# Mutating a minibinder against a Tepidiforma acetyltransferase

The target is a GNAT-family acetyltransferase from Tepidiforma.

Target sequence: MFFFRQLAAEDVDQARDLVTRVYTEMFGPGVVARWHADIRNMESEYLGSDRQAGFVALDNARVIGFIAIRHRSPQSGPLAGRYDRAATCELGRLAVEPAFRRRGIALQLVELARLWAGGRYRVISLHTDDTNHAALALWRRLCVEVLAHEGTVYFELPLDRPVTVMPAPEPRP

Starting binder: MLVKVEVFFDFSDGSVAMIVINKPEDMTDEEFRKIVSDTVKKFVEEVRKKSGLKANVRKIKFYRER

Every structure and effect described here comes from computational prediction, not measurement.

## Trial 1: V20F

Does an aromatic ring on the binder's second strand help?

Prediction: V20F is deleterious. Neither the starting design nor the variant docks convincingly, so contacts cannot explain the difference.

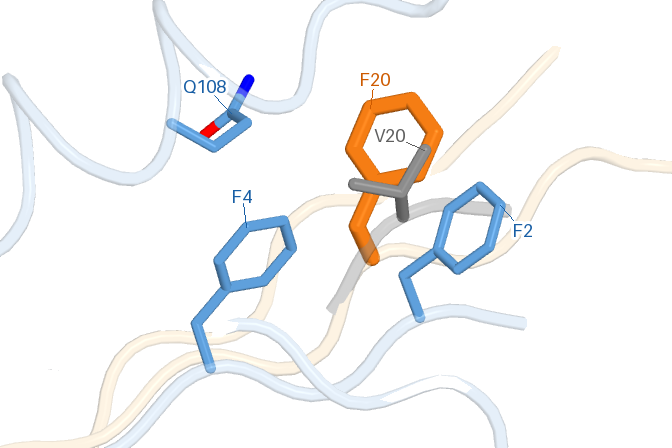
V20F near target Phe2, Phe4 and Gln108, with the old side chain gray, the new one orange and target residues blue. Each close-up shows one of several predicted models, with close polar atoms joined by dashes; some don't hold up in repeat predictions, and the text doesn't count them.

## Trial 2: F8Y/G14D/V20L/K59Q

What about changing all three strands at once?

Prediction: The variant comes out behind. Its placement is still uncertain, and no single mutation can be blamed.

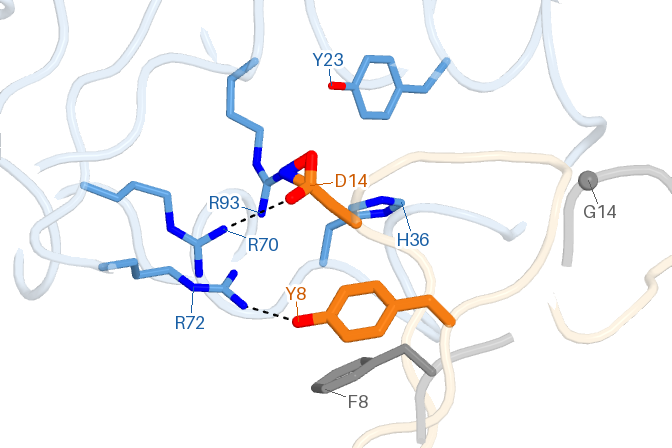
G14D and F8Y with target Tyr23, His36, Arg70, Arg72 and Arg93, the parent overlaid on the variant's pose.

## Trial 3: R58V

What if a long, charged side chain on the third strand becomes short and nonpolar?

Prediction: R58V is beneficial, and the variant becomes the parent sequence. The binder now settles into a defined position, with Val58 against target Leu115. Valine favors strands and probably suits this hydrophobic helix surface better than arginine.

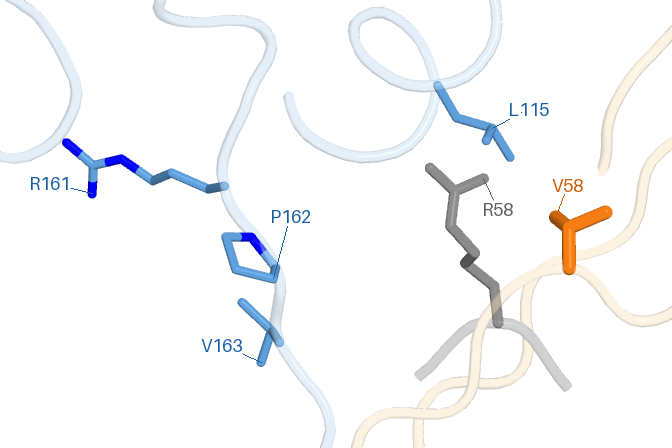
R58V with target Leu115, Arg161, Pro162 and Val163.

## Trial 4: F8Y/A17V/N22D/K61R

Are four fairly conservative substitutions tolerated together?

Prediction: This set is strongly deleterious, and docking becomes unreliable. In the parent, Phe8 rests on target Glu111 and Leu115, Ala17 meets target Phe3 and Arg5, and Lys61 forms a salt bridge with target Glu111. Binder Asn22 has no lasting contact. Added bulk at 8 or 17 could be responsible, but neither is isolated.

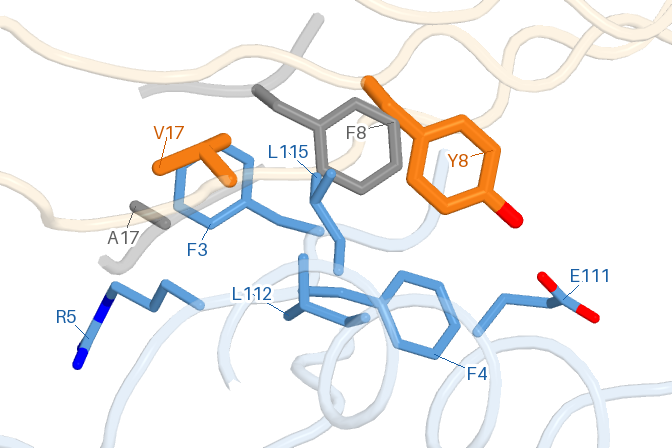
F8Y and A17V with target Phe3, Arg5, Glu111 and Leu115.

## Trial 5: K61Q

Does position 61, on the third strand, need its charge?

Prediction: The mutation is neutral and is not kept. The binder's Gln61 gives up the salt bridge to target Glu111, and the pose shifts. That exposed ion pair appears dispensable.

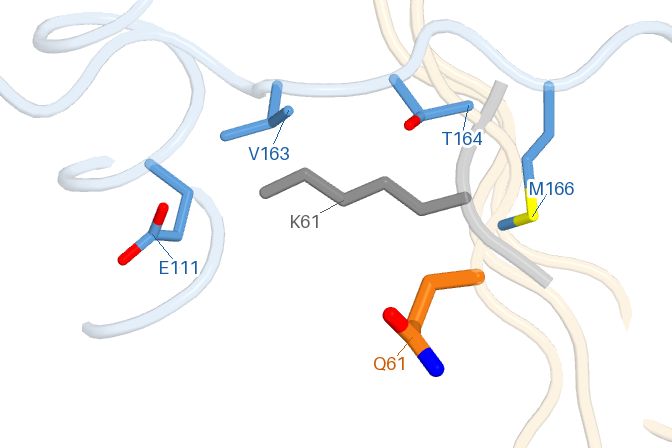
K61Q with target Glu111, Val163, Thr164 and Met166.

## Trial 6: V16S/M18Y/V58G/Y63V

How does the design respond to reshaping its second and third strands?

Prediction: It comes out behind, without a dependable pose. The parent's Val16 nestles among target Phe55, Leu112, Leu115 and Trp116, its Met18 lies against target Phe4 and Gln108, and its Val58 covers target Leu115. Binder Tyr63 makes no consistent contact. Serine and glycine remove nonpolar surface while tyrosine may crowd position 18, though their effects cannot be separated.

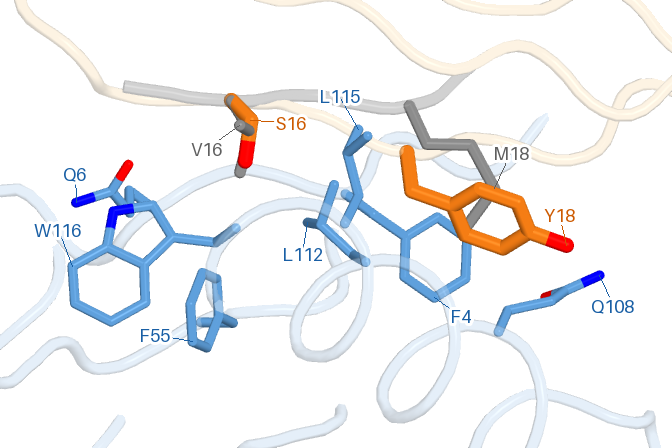
V16S and M18Y, overlaid on the parent's pose, with target Phe4, Phe55, Leu112 and Trp116.

## Trial 7: I19E

Can the second strand take an acid at position 19?

Prediction: The variant falls far behind. Binder Ile19 lies against target Met1 and Phe3, whereas the glutamate version finds no clear position. A carboxylate is probably a poor partner for those greasy side chains.

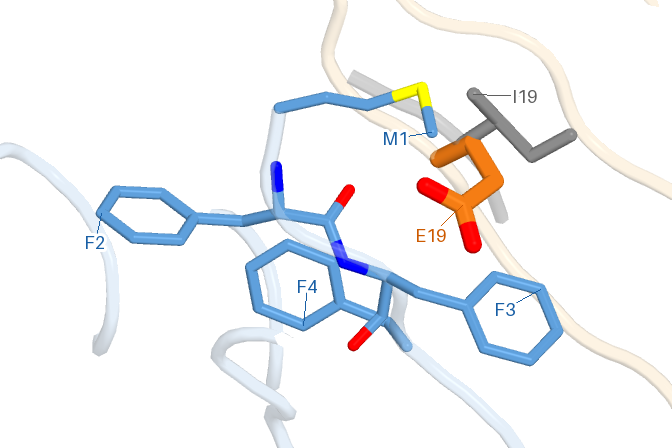
I19E, overlaid on the parent's pose, with target Met1, Phe2, Phe3 and Phe4.

## Trial 8: K59R

Is one positive residue as good as another on the third strand?

Prediction: K59R is deleterious. Binder Lys59 only grazes target Glu111 and Val163, while Arg59 forms a salt bridge with Glu111. The contacts do not explain the loss, but they show that an extra ion pair need not improve a design.

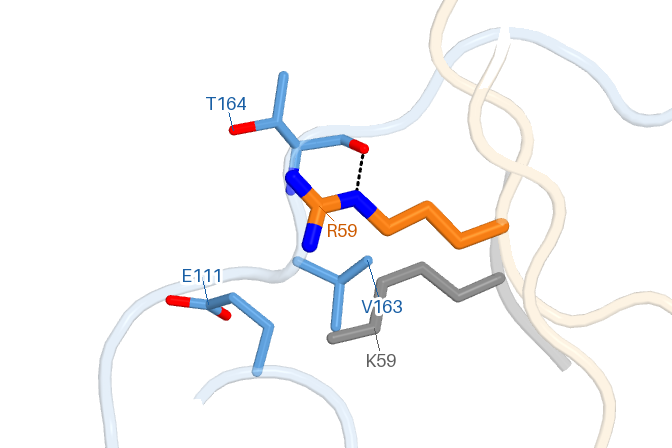
K59R with target Glu111, Val163 and Thr164.

## Trial 9: K61A

What if position 61 is trimmed to a methyl group?

Prediction: The effect is neutral, and the parent sequence stays. As with glutamine, the bridge to target Glu111 disappears and the binder shifts. Both replacements suggest that this lysine contributes little overall.

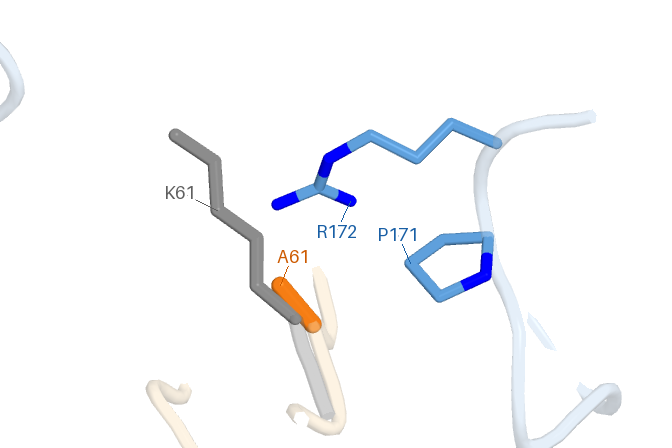
K61A with target Pro171 and Arg172, the parent overlaid on the variant's pose.

## Trial 10: V16Y

How does tyrosine fare at position 16 of the second strand?

Prediction: It is strongly deleterious, leaving the docking uncertain. Binder Val16 hydrogen-bonds through its backbone to target Gln6 and fits among target Phe55, Leu112, Leu115 and Trp116. Tyrosine is probably too large for that pocket.

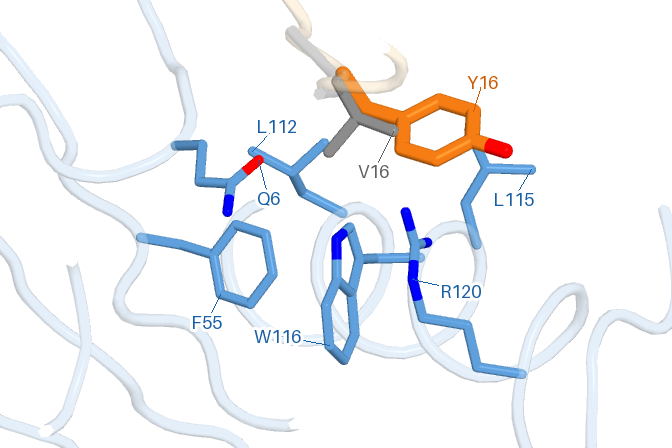
V16Y with target Gln6, Phe55, Leu112, Leu115 and Trp116.

## Trial 11: M18I

Can isoleucine stand in for methionine on the second strand?

Prediction: M18I comes out far behind, with no reliable placement. Binder Met18 pairs backbone to backbone with target Phe4 and leans on that residue and Gln108. Isoleucine is also hydrophobic, but it branches next to the backbone, where space may be limited.

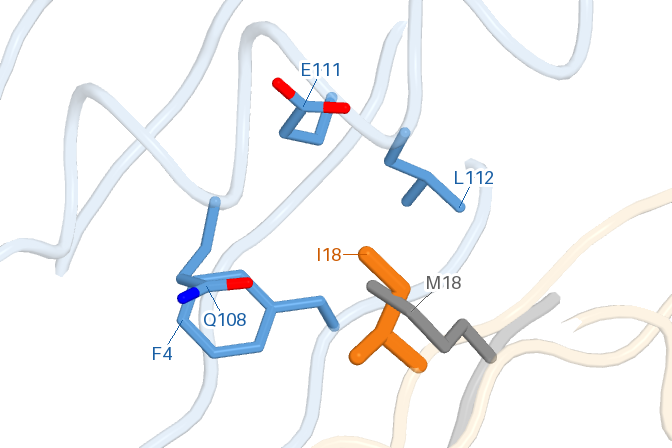
M18I with target Phe4, Gln108, Glu111 and Leu112.

## Trial 12: E6A/G14V/V20I/R64M

What happens when four strand positions become more hydrophobic?

Prediction: The combination is strongly deleterious, and the defined pose is lost. In the parent, Glu6 hydrogen-bonds to target Gln108 and the Gly14 backbone to target Arg120. Binder Val20 pairs with target Phe2 and touches Phe4 and Gln108, while binder Arg64 has no regular partner. Valine may not tolerate the glycine's backbone geometry, but the cause is unresolved.

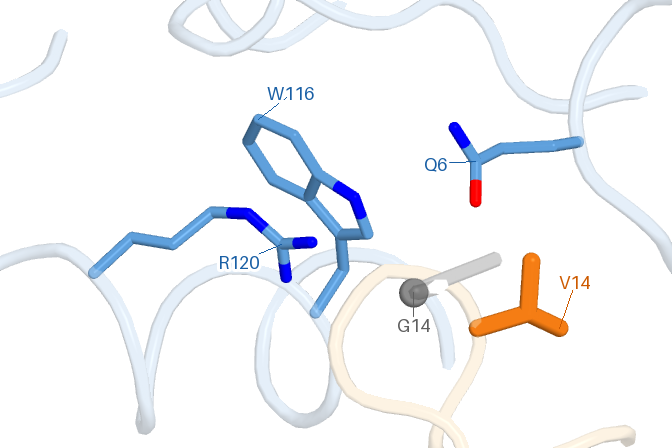
G14V, overlaid on the parent's pose, with target Gln6, Trp116 and Arg120.

## Trial 13: A17K

What does lysine do in place of the second strand's alanine?

Prediction: The design drops far behind and no longer docks convincingly. Binder Ala17 sits against target Phe3 and Arg5. Lysine plausibly crowds both and brings like charges together.

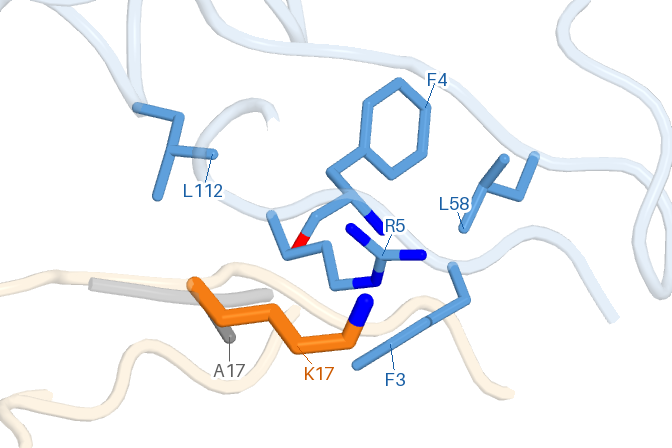
A17K, overlaid on the parent's pose, with target Phe3, Phe4 and Arg5.

## Trial 14: E6L

Does the first strand need a polar residue at position 6?

Prediction: E6L is neutral and is not carried forward. The hydrogen bond to target Gln108 gives way to a glancing contact. As the pose shifts, binder Lys59 gains a salt bridge with target Glu111 and touches Asp160, while binder Ile21 leaves target Met1. These changes may offset one another.

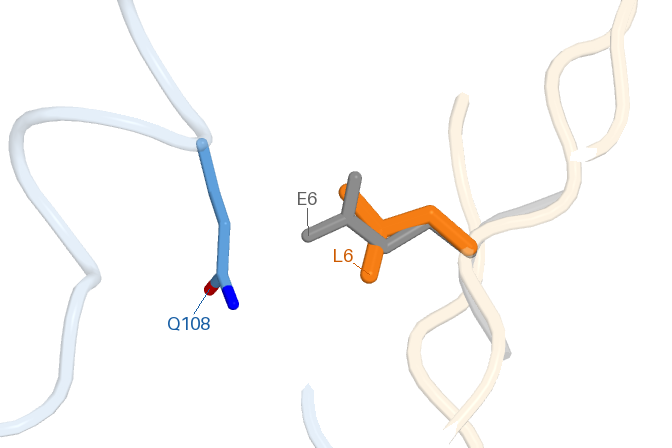
E6L with target Gln108.

## Trial 15: M18L

How does leucine compare with methionine at position 18?

Prediction: M18L is strongly beneficial and joins the parent sequence. Binder Leu18 keeps the same backbone pairing with target Phe4 and the same packing on Phe4 and Gln108, so new partners do not explain the gain. Leucine is less flexible than methionine and branches farther out than isoleucine, which may give a snugger fit.

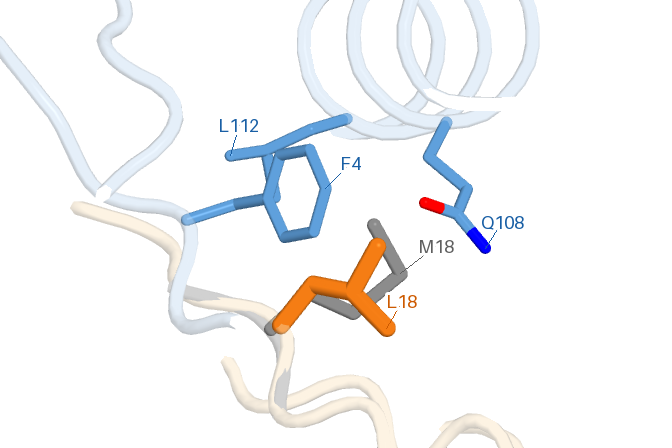
M18L with target Phe4, Gln108 and Leu112.

## Trial 16: D10V/A17V/I21L/R66Q

What follows from three strand mutations and one at the C-terminus?

Prediction: The variant comes out far behind, its placement uncertain. The parent's Asp10 and Arg66 make no persistent contact, its Ile21 touches target Met1, and its Ala17 meets target Phe3 and Arg5. A17V also appeared in trial 4, making crowding at 17 a reasonable suspicion.

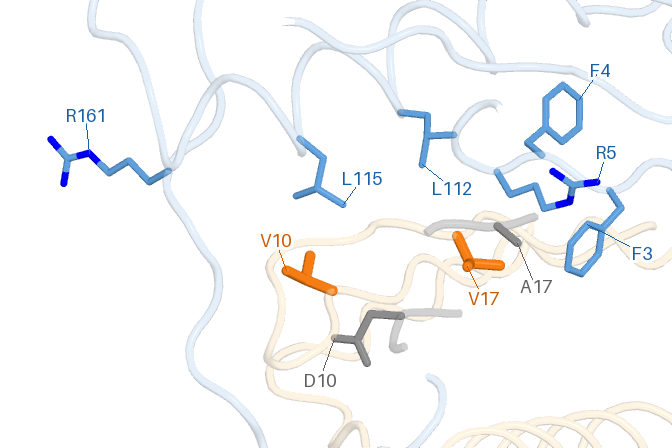
A17V and D10V with target Phe3, Arg5, Leu115 and Arg161.

## Trial 17: F8W/D10V/I21L/R66Q

What if the same set carries F8W instead of A17V?

Prediction: This combination is beneficial and is kept. Binder Phe8 covered target Glu111, Leu112 and Leu115, whereas Trp8 covers Gln108, Glu111 and Leu112, and binder Val10 now reaches Leu115. The binder's Leu21 still touches target Met1, its Gln66 stays free, and its Lys59 loses a salt bridge with target Asp160.

Broader coverage of the helix may explain the gain, though no mutation earns individual credit. The contrast with trial 16 adds to the suspicion of A17V without proving it, since position 8 also differs.

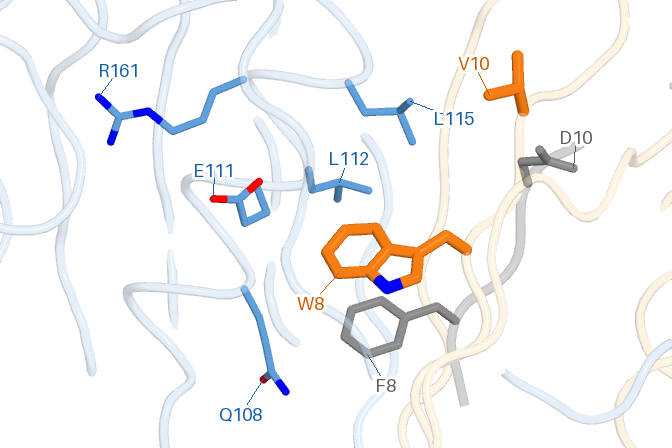
F8W and D10V with target Gln108, Glu111, Leu112 and Leu115.

## The resulting design

The best design carries F8W/D10V/M18L/I21L/R58V/R66Q. It comes out far ahead of the start in the prediction, with a confidently modelled interface.

Final binder: MLVKVEVWFVFSDGSVALIVLNKPEDMTDEEFRKIVSDTVKKFVEEVRKKSGLKANVVKIKFYREQ

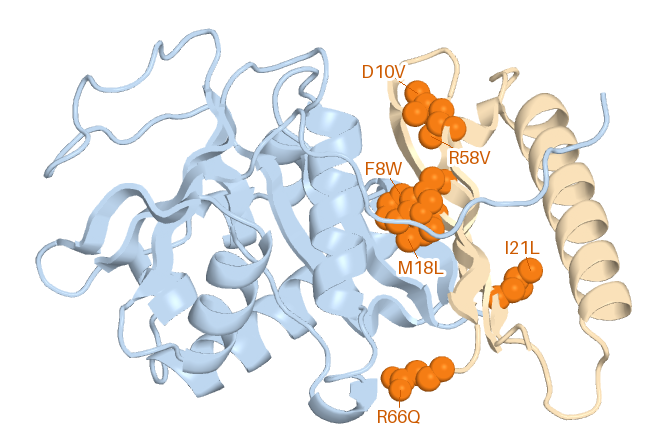
The final complex, with the target pale blue, the binder pale orange and side chains that differ from the start as orange spheres.

## What this target wants

The predictions favor a binder strand that pairs with the target's N-terminal strand, with backbone hydrogen bonds from binder Val16, Leu18 and Val20 to target Gln6, Phe4 and Phe2, respectively. Position 16 suits a compact hydrophobic residue in the pocket of target Phe55, Leu112, Leu115 and Trp116. Position 18 does best with leucine.

On the strand's other face, the favored pattern is a small Ala17 and nonpolar Ile19 and Leu21 against target Met1 and Phe3, with the binder's helical Phe43 also touching Phe3. The flanking strands cover the target helix with an aromatic residue at 8 and valines at 10 and 58. Binder Gly14 keeps a backbone hydrogen bond to target Arg120.

The predictions disfavor tyrosine at 16, lysine and possibly valine at 17, isoleucine at 18, glutamate at 19 and arginine at 58 or 59. Polar contacts from binder positions 6 and 61 appear optional, so well-fitted nonpolar side chains look more valuable here than added salt bridges.